Redesigning a nanobody against a BON domain protein

The surface this nanobody covered was a helix and the neighbouring strand of a BON domain-containing protein from Actinoplanes rishiriensis. The helix offered small hydrophobic side chains among histidines and acids, while the strand offered backbone for hydrogen bonding.

The target, possibly one domain of the full protein: MTPFTSGSPGEPDRGFAASPTPADVDLAVHAAHCLVEALAGDTYEIAVQAQNGVVVLEGVVASDRARTFAHRVVWAVPAVRDVSNRLVVA

The starting nanobody, numbered sequentially rather than by an antibody scheme: QVQLVESGGGLVQAGGSLRLSCAVSGRTDSNLIIGWFRQAPGKEREFVATIRLGDGRTLYADSVKGRFTISRDTAKNMVFLQMNSLKIEDTALYYCAVARFEGGIVRIFRKSDDYWGQGTQVTVSS

Folding the sequences together gives this model.
Amino acid sequence: MTPFTSGSPGEPDRGFAASPTPADVDLAVHAAHCLVEALAGDTYEIAVQAQNGVVVLEGVVASDRARTFAHRVVWAVPAVRDVSNRLVVA
Amino acid sequence: QVQLVESGGGLVQAGGSLRLSCAVSGRTDSNLIIGWFRQAPGKEREFVATIRLGDGRTLYADSVKGRFTISRDTAKNMVFLQMNSLKIEDTALYYCAVARFEGGIVRIFRKSDDYWGQGTQVTVSS
């Protein structure tokens, strides 16, 4: 069943669960700005999201060093419980 | 797709105030997060502040909390950084950057310097 964001009556938390918590949004934003600082001078395109303290990184970085460094940087962000690093080098 | 132009830099004495502007043009919408960053000579680039255009939510670096305020004027597609109680260590090239926020996902990107512009210099003197 595809999720709906329209708020259809009687649906389970699926539509409500598609909305991130304020804490997860703050964590994703915090992790994202830490990455902008750490990767200064690099070329990248990264999608950052968080759910229950798990930060997921997807996208492209310029080097394996940048990919590894991004992982360590996000781990150091307060409230991070885990990091799923799906970045690829291009 | 989104273009950013910084302005408002200048020379100011310690303890003074200055207001930076970031003009946002191109394909703008409520899903943008606009941030200010700075780089002092011989130092690494540092995050300053962000604002989410859709709801005005802000985030600040600890070094500027209580002194700097980021704000937006959605009618004019402008983002401002009000800098008060300036210190010598606030001397830097300031530039704005864009990220997209949608569905809880923050997308950040960095392209060539031509895309980001040249920034605006803030110099704080004693």

At the start, the binder's CDR3 loop ran along the strand, with Val106, Ile108 and Arg110 making backbone hydrogen bonds to the target's Val48, Ile46 and Tyr44. CDR2 and two framework phenylalanines lay against the helix. All structures and binding changes here were computed, not measured in the lab. Each trial was compared with the parent, the best design up to that point.

After Leu59Gly in CDR2, the binder was predicted to bind about as before. The leucine had rested on the target's Val29, His30 and His33, while glycine made no lasting contact. The binder's Trp116 picked up the target's Val36, which may have offset the loss. The parent stayed.

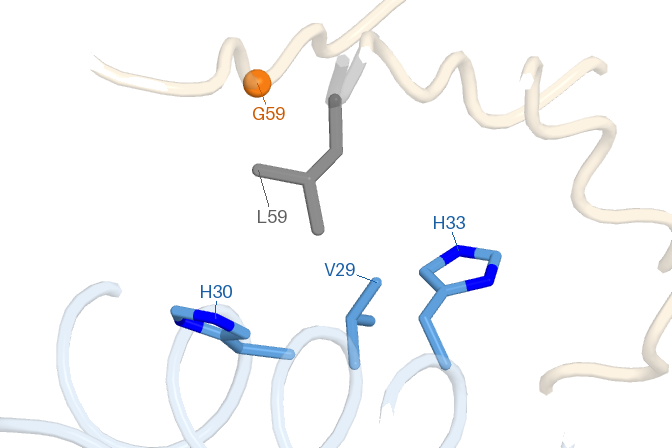
Leu59Gly beside the target's Val29, His30 and His33, with the old side chain in gray, the new in orange and target residues in blue. Here and below, any dashes link polar atoms that lie close in one sampled model; the text follows the consensus of the predictions, so the two can differ.

The short version for Gly103Asp, Ile105Thr and Phe109Arg, made together in CDR3: likely better binding. Thr105 kept isoleucine's contacts with the target's Ala47 and Gln49 and added a hydrogen bond to Gln49. Arg109 lay against the target's Glu45 as phenylalanine had, now with a complementary charge, while Asp103 had no steady partner. Elsewhere, the binder's Phe37 and Trp116 gained helix contacts and Leu59 lost one. No single mutation could take the credit, and all three were carried forward.

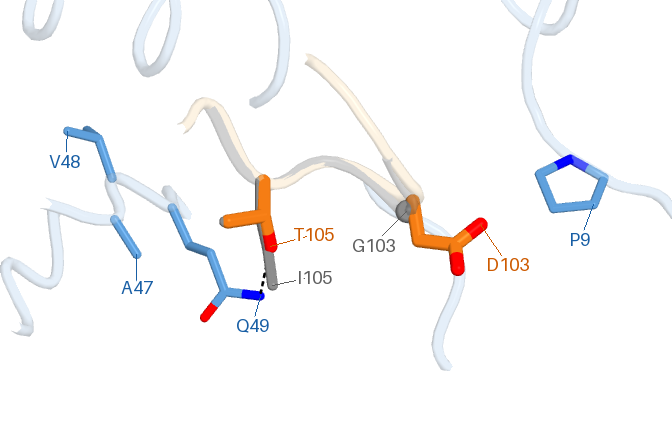
Ile105Thr and Gly103Asp with the target's Pro9, Ala47, Val48 and Gln49.

Phe101Leu in CDR3 gave a better binder, by prediction. Both side chains touched the target's Val25, so the contacts did not explain the gain, though a smaller, more flexible side chain may have settled more easily against valine. This became the parent.

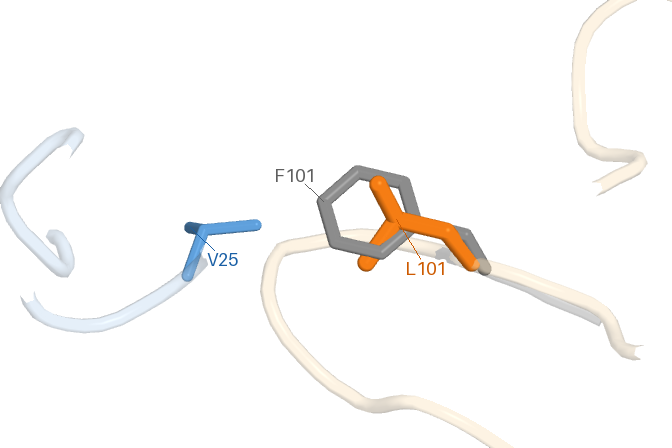
Phe101Leu beside the target's Val25.

The complex with the binder bearing Lys111Tyr was likely looser than with the parent. This CDR3 lysine had only grazed the target's Thr43, whereas tyrosine formed a hydrogen bond to the target's Glu45. The new bond did not account for the decline; perhaps the ring was awkward to accommodate. Lysine stayed.

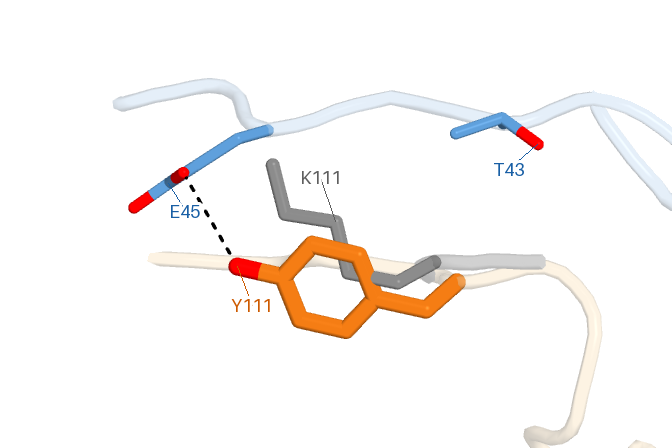
Lys111Tyr with the target's Thr43 and Glu45.

After Arg109Tyr, the binder was expected to bind more loosely. Tyrosine still lay against the target's Glu45, but without a positive charge, which suggested that arginine suited this acidic neighbour better. The mutation was dropped.

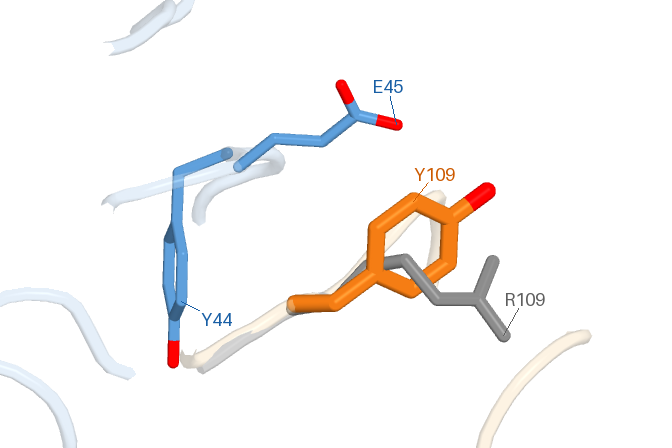
Arg109Tyr with the target's Tyr44 and Glu45.

For Val106Ile, the short version was likely worse binding. Isoleucine kept valine's contacts with the target's Ala28, Val29 and Ala32 and the backbone bond to Val48, but the binder's Thr105 stopped packing against the target's Gln49. One extra carbon in a snug site may have nudged the loop, and valine was retained.

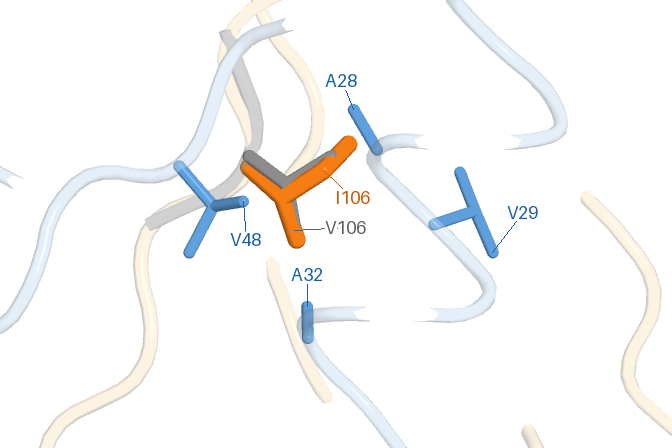
Val106Ile among the target's Ala28, Val29, Ala32 and Val48.

Gly104Ser in CDR3 brought no real change in predicted binding. Glycine had brushed the target's Pro20, Val25, Ala28, Val48 and Gln49, and serine settled against Pro20. There seemed to be room for a small side chain but no reward for it, so the parent stood.

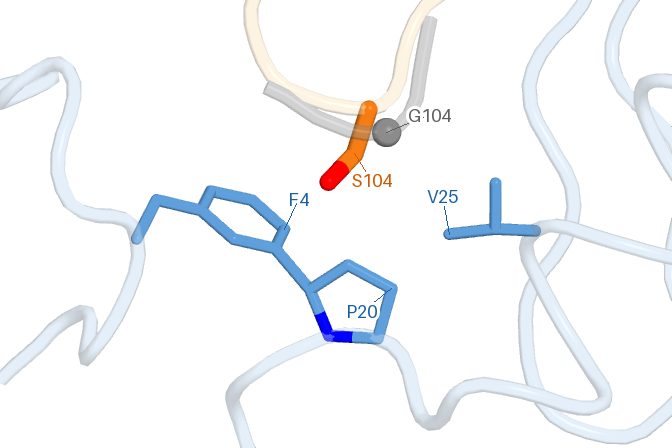
Gly104Ser near the target's Phe4, Pro20 and Val25.

With Arg52His in CDR2, the complex was likely looser than the parent's. Arginine had formed a salt bridge with the target's Asp26, while the shorter, mostly neutral histidine found no steady partner. A new contact between the binder's Phe47 and the target's Glu37 apparently did not compensate, and arginine stayed.

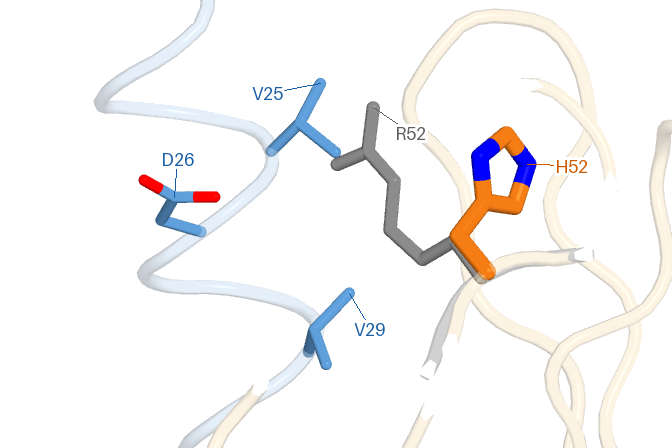
Arg52His with the target's Val25, Asp26 and Val29.

After Thr50Gln in CDR2, the binder was modelled as binding more loosely. Threonine had sat against the target's His33, but glutamine only skimmed that residue and Val29. The binder shifted and its Leu59 lost the target's His30, as though the longer side chain did not fit. It was not kept.

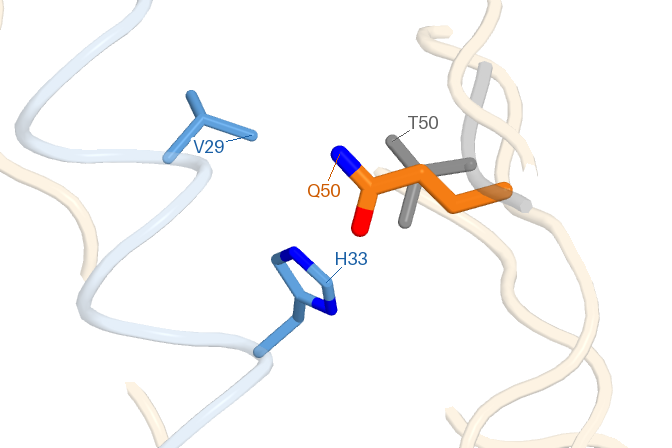
Thr50Gln beside the target's Val29 and His33.

The verdict on Val106Gln was likely much worse binding. The binder could no longer be placed with confidence, so there were no new contacts to read. A longer, polar side chain was probably a poor match for the small hydrophobic patch valine had filled. The parent was unchanged.

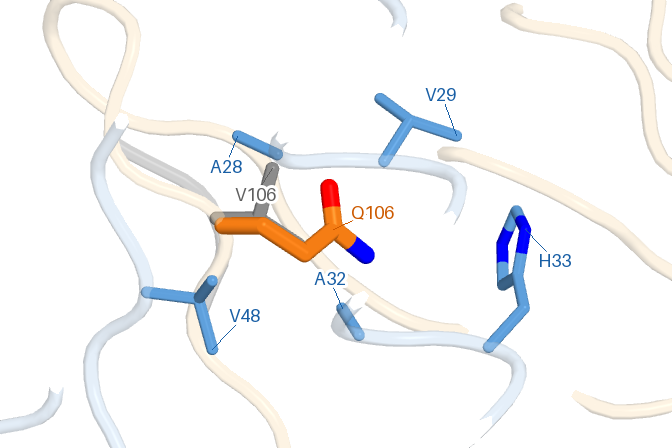
Val106Gln with the target's Ala28, Val29, Ala32, His33 and Val48.

Arg52Phe made a worse binder in the prediction. The ring reached the target's Val25 and Val29, but the salt bridge to Asp26 was gone, and the binder's Leu59 lost the target's His30. As with histidine, giving up the charge pair seemed the likely cost, and the mutation was discarded.

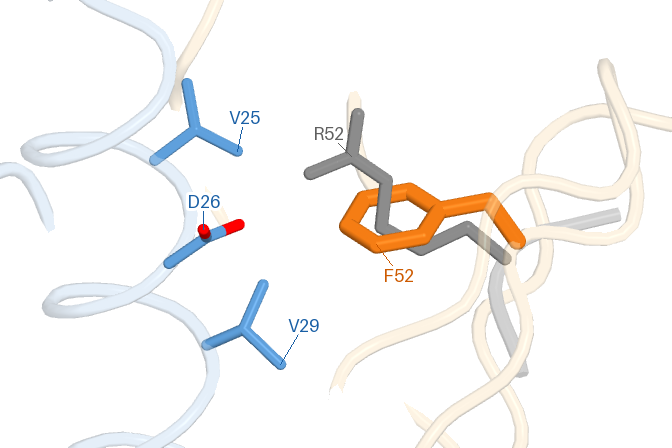
Arg52Phe with the target's Val25, Asp26 and Val29.

The complex with the binder bearing Gly104Phe, Val106Tyr and Lys111Arg was likely far looser than with the parent. No reliable binding arrangement emerged. Two large rings where glycine and valine had sat close to the target could have crowded the loop, though the three effects could not be separated. None was kept.

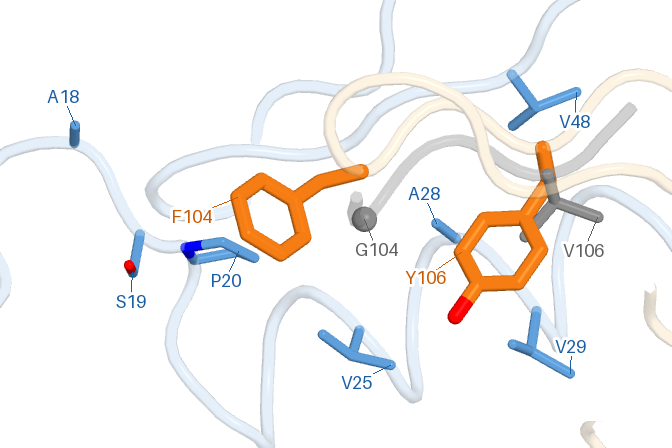
Val106Tyr and Gly104Phe with the target's Ala18, Ser19, Pro20, Val25, Ala28, Val29 and Val48.

After Arg110Glu in CDR3, the binder was predicted to bind tighter. Glutamate preserved both the packing and the backbone bond with the target's Tyr44, and added contact with Asp42. The binder shifted, bringing its framework Arg45 onto the target's Ala40 and costing Thr105 its packing on the target's Gln49. Two acids side by side offered no obvious advantage, so the gain may have come from the repositioning. This became the parent.

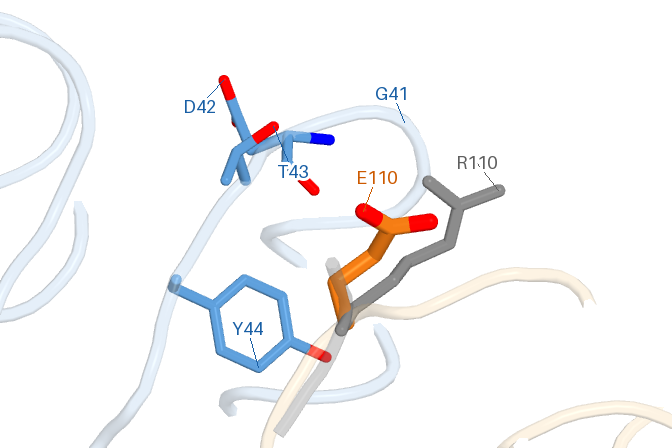
Arg110Glu with the target's Gly41, Asp42, Thr43 and Tyr44.

The short version for Lys111Gly: likely no change. Lysine had no lasting target contact in this parent, and glycine only brushed the target's Asp42 and Thr43. The lysine side chain seemed to contribute little, but with nothing gained it stayed.

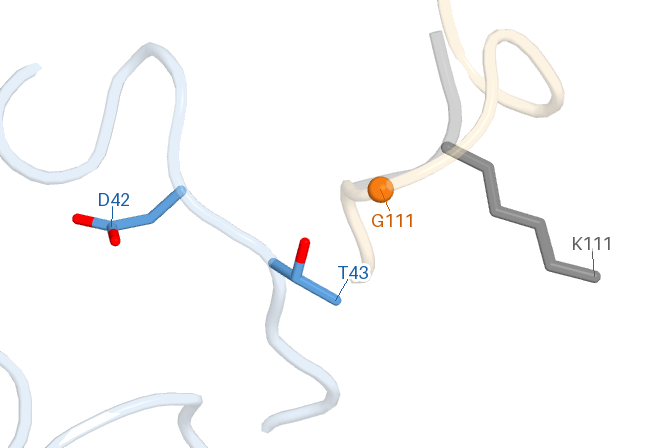
Lys111Gly near the target's Asp42 and Thr43.

Asp29Thr in CDR1 gave a weaker predicted binder. Neither side chain held a contact with the target, so the interface offered no explanation. The mutation was dropped.

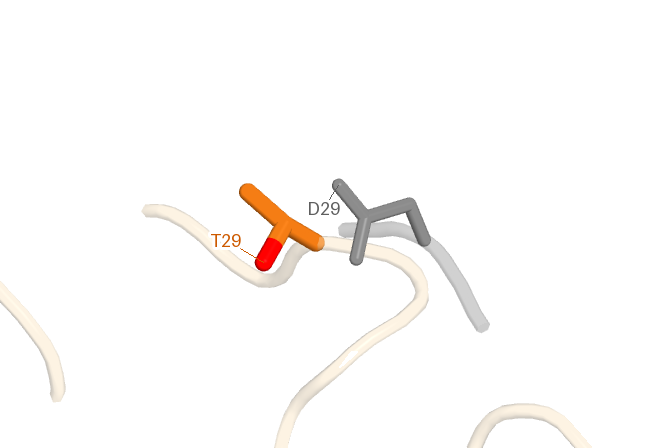
Asp29Thr, with no target residue close enough to be drawn.

With Thr50Ala, Gly104Leu and Arg107Lys together, the complex was likely far looser than the parent's. The binder again had no trustworthy placement. In the parent, Thr50 had touched the target's His33 and Arg107 its Ala47, while Gly104 lay close to several target residues. Crowding by leucine was plausible but not isolated, and all three were discarded.

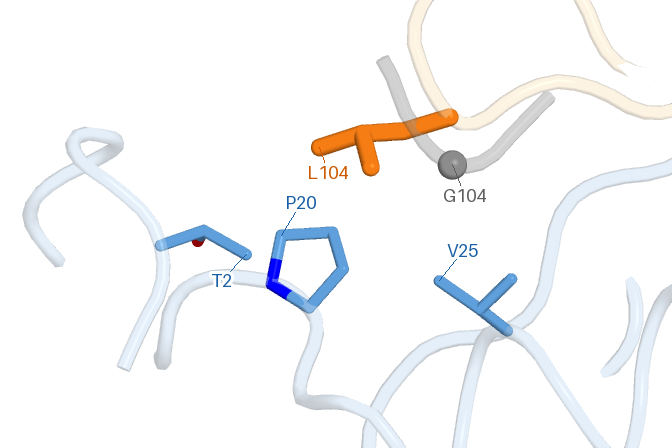
Gly104Leu with the target's Thr2, Pro20 and Val25.

After Gly104Thr, the binder was expected to bind more loosely. Threonine pressed against the target's Pro20 and Val25, and the binder shifted. Its Ile33 and Phe37 found new helix contacts, but Phe37, Arg45 and Phe47 lost their hold on the target's Val36, Ala40 and His33, respectively. Since serine had been tolerated, the extra methyl branch may have been too much. Glycine stayed.

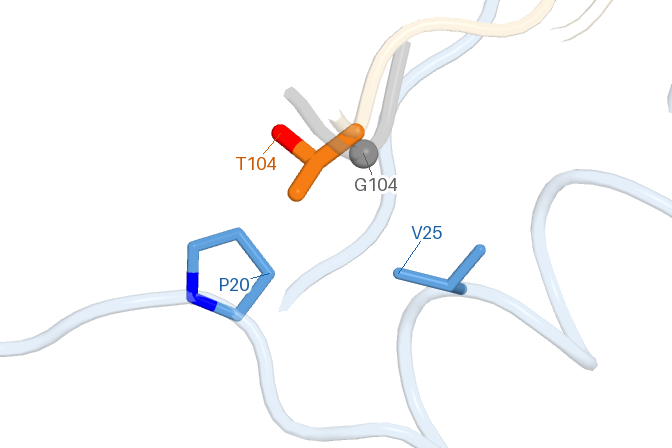
Gly104Thr beside the target's Pro20 and Val25.

The best design overall carried Phe101Leu, Gly103Asp, Ile105Thr, Phe109Arg and Arg110Glu. It was predicted to bind far better than the starting nanobody, with moderate confidence in the modelled interface.

Its sequence: QVQLVESGGGLVQAGGSLRLSCAVSGRTDSNLIIGWFRQAPGKEREFVATIRLGDGRTLYADSVKGRFTISRDTAKNMVFLQMNSLKIEDTALYYCAVARLEDGTVRIREKSDDYWGQGTQVTVSS

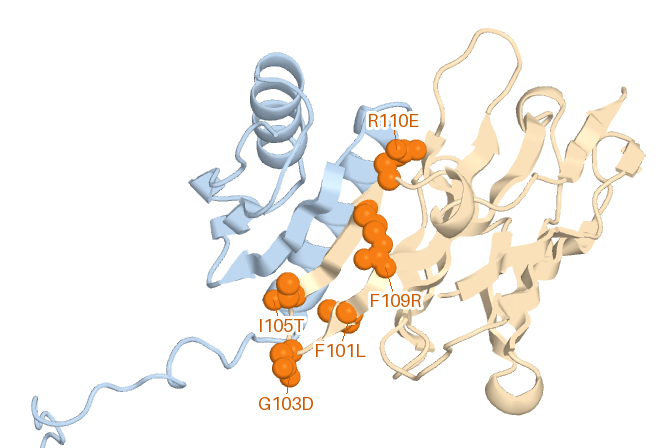
The final complex, with the target in pale blue, the binder in pale orange and side chains that differ from the start as orange spheres.

The predictions favored a binder whose CDR3 paired with the target's strand through the backbone at positions 106, 108 and 110, while Val106 and Ile108 held hydrophobic side chains against the helix. Valine beat both larger replacements tried alone at 106; Ile108 was never varied. Leucine was preferred to phenylalanine at 101, and glutamate to arginine at 110. Arginine was favored at 52 and 109, facing the target's Asp26 and Glu45, and compact threonine at 50, against the target's His33. Threonine at 105 supplied a hydrogen bond to the target's Gln49, though its benefit was never tested alone.

The predictions argued against anything larger than serine at binder position 104, extra length at 50 or 106, tyrosine at 111, threonine at 29, and trading away the arginines at 52 and 109. Close fit and matched charges at those sites appeared to matter more than simply adding contacts.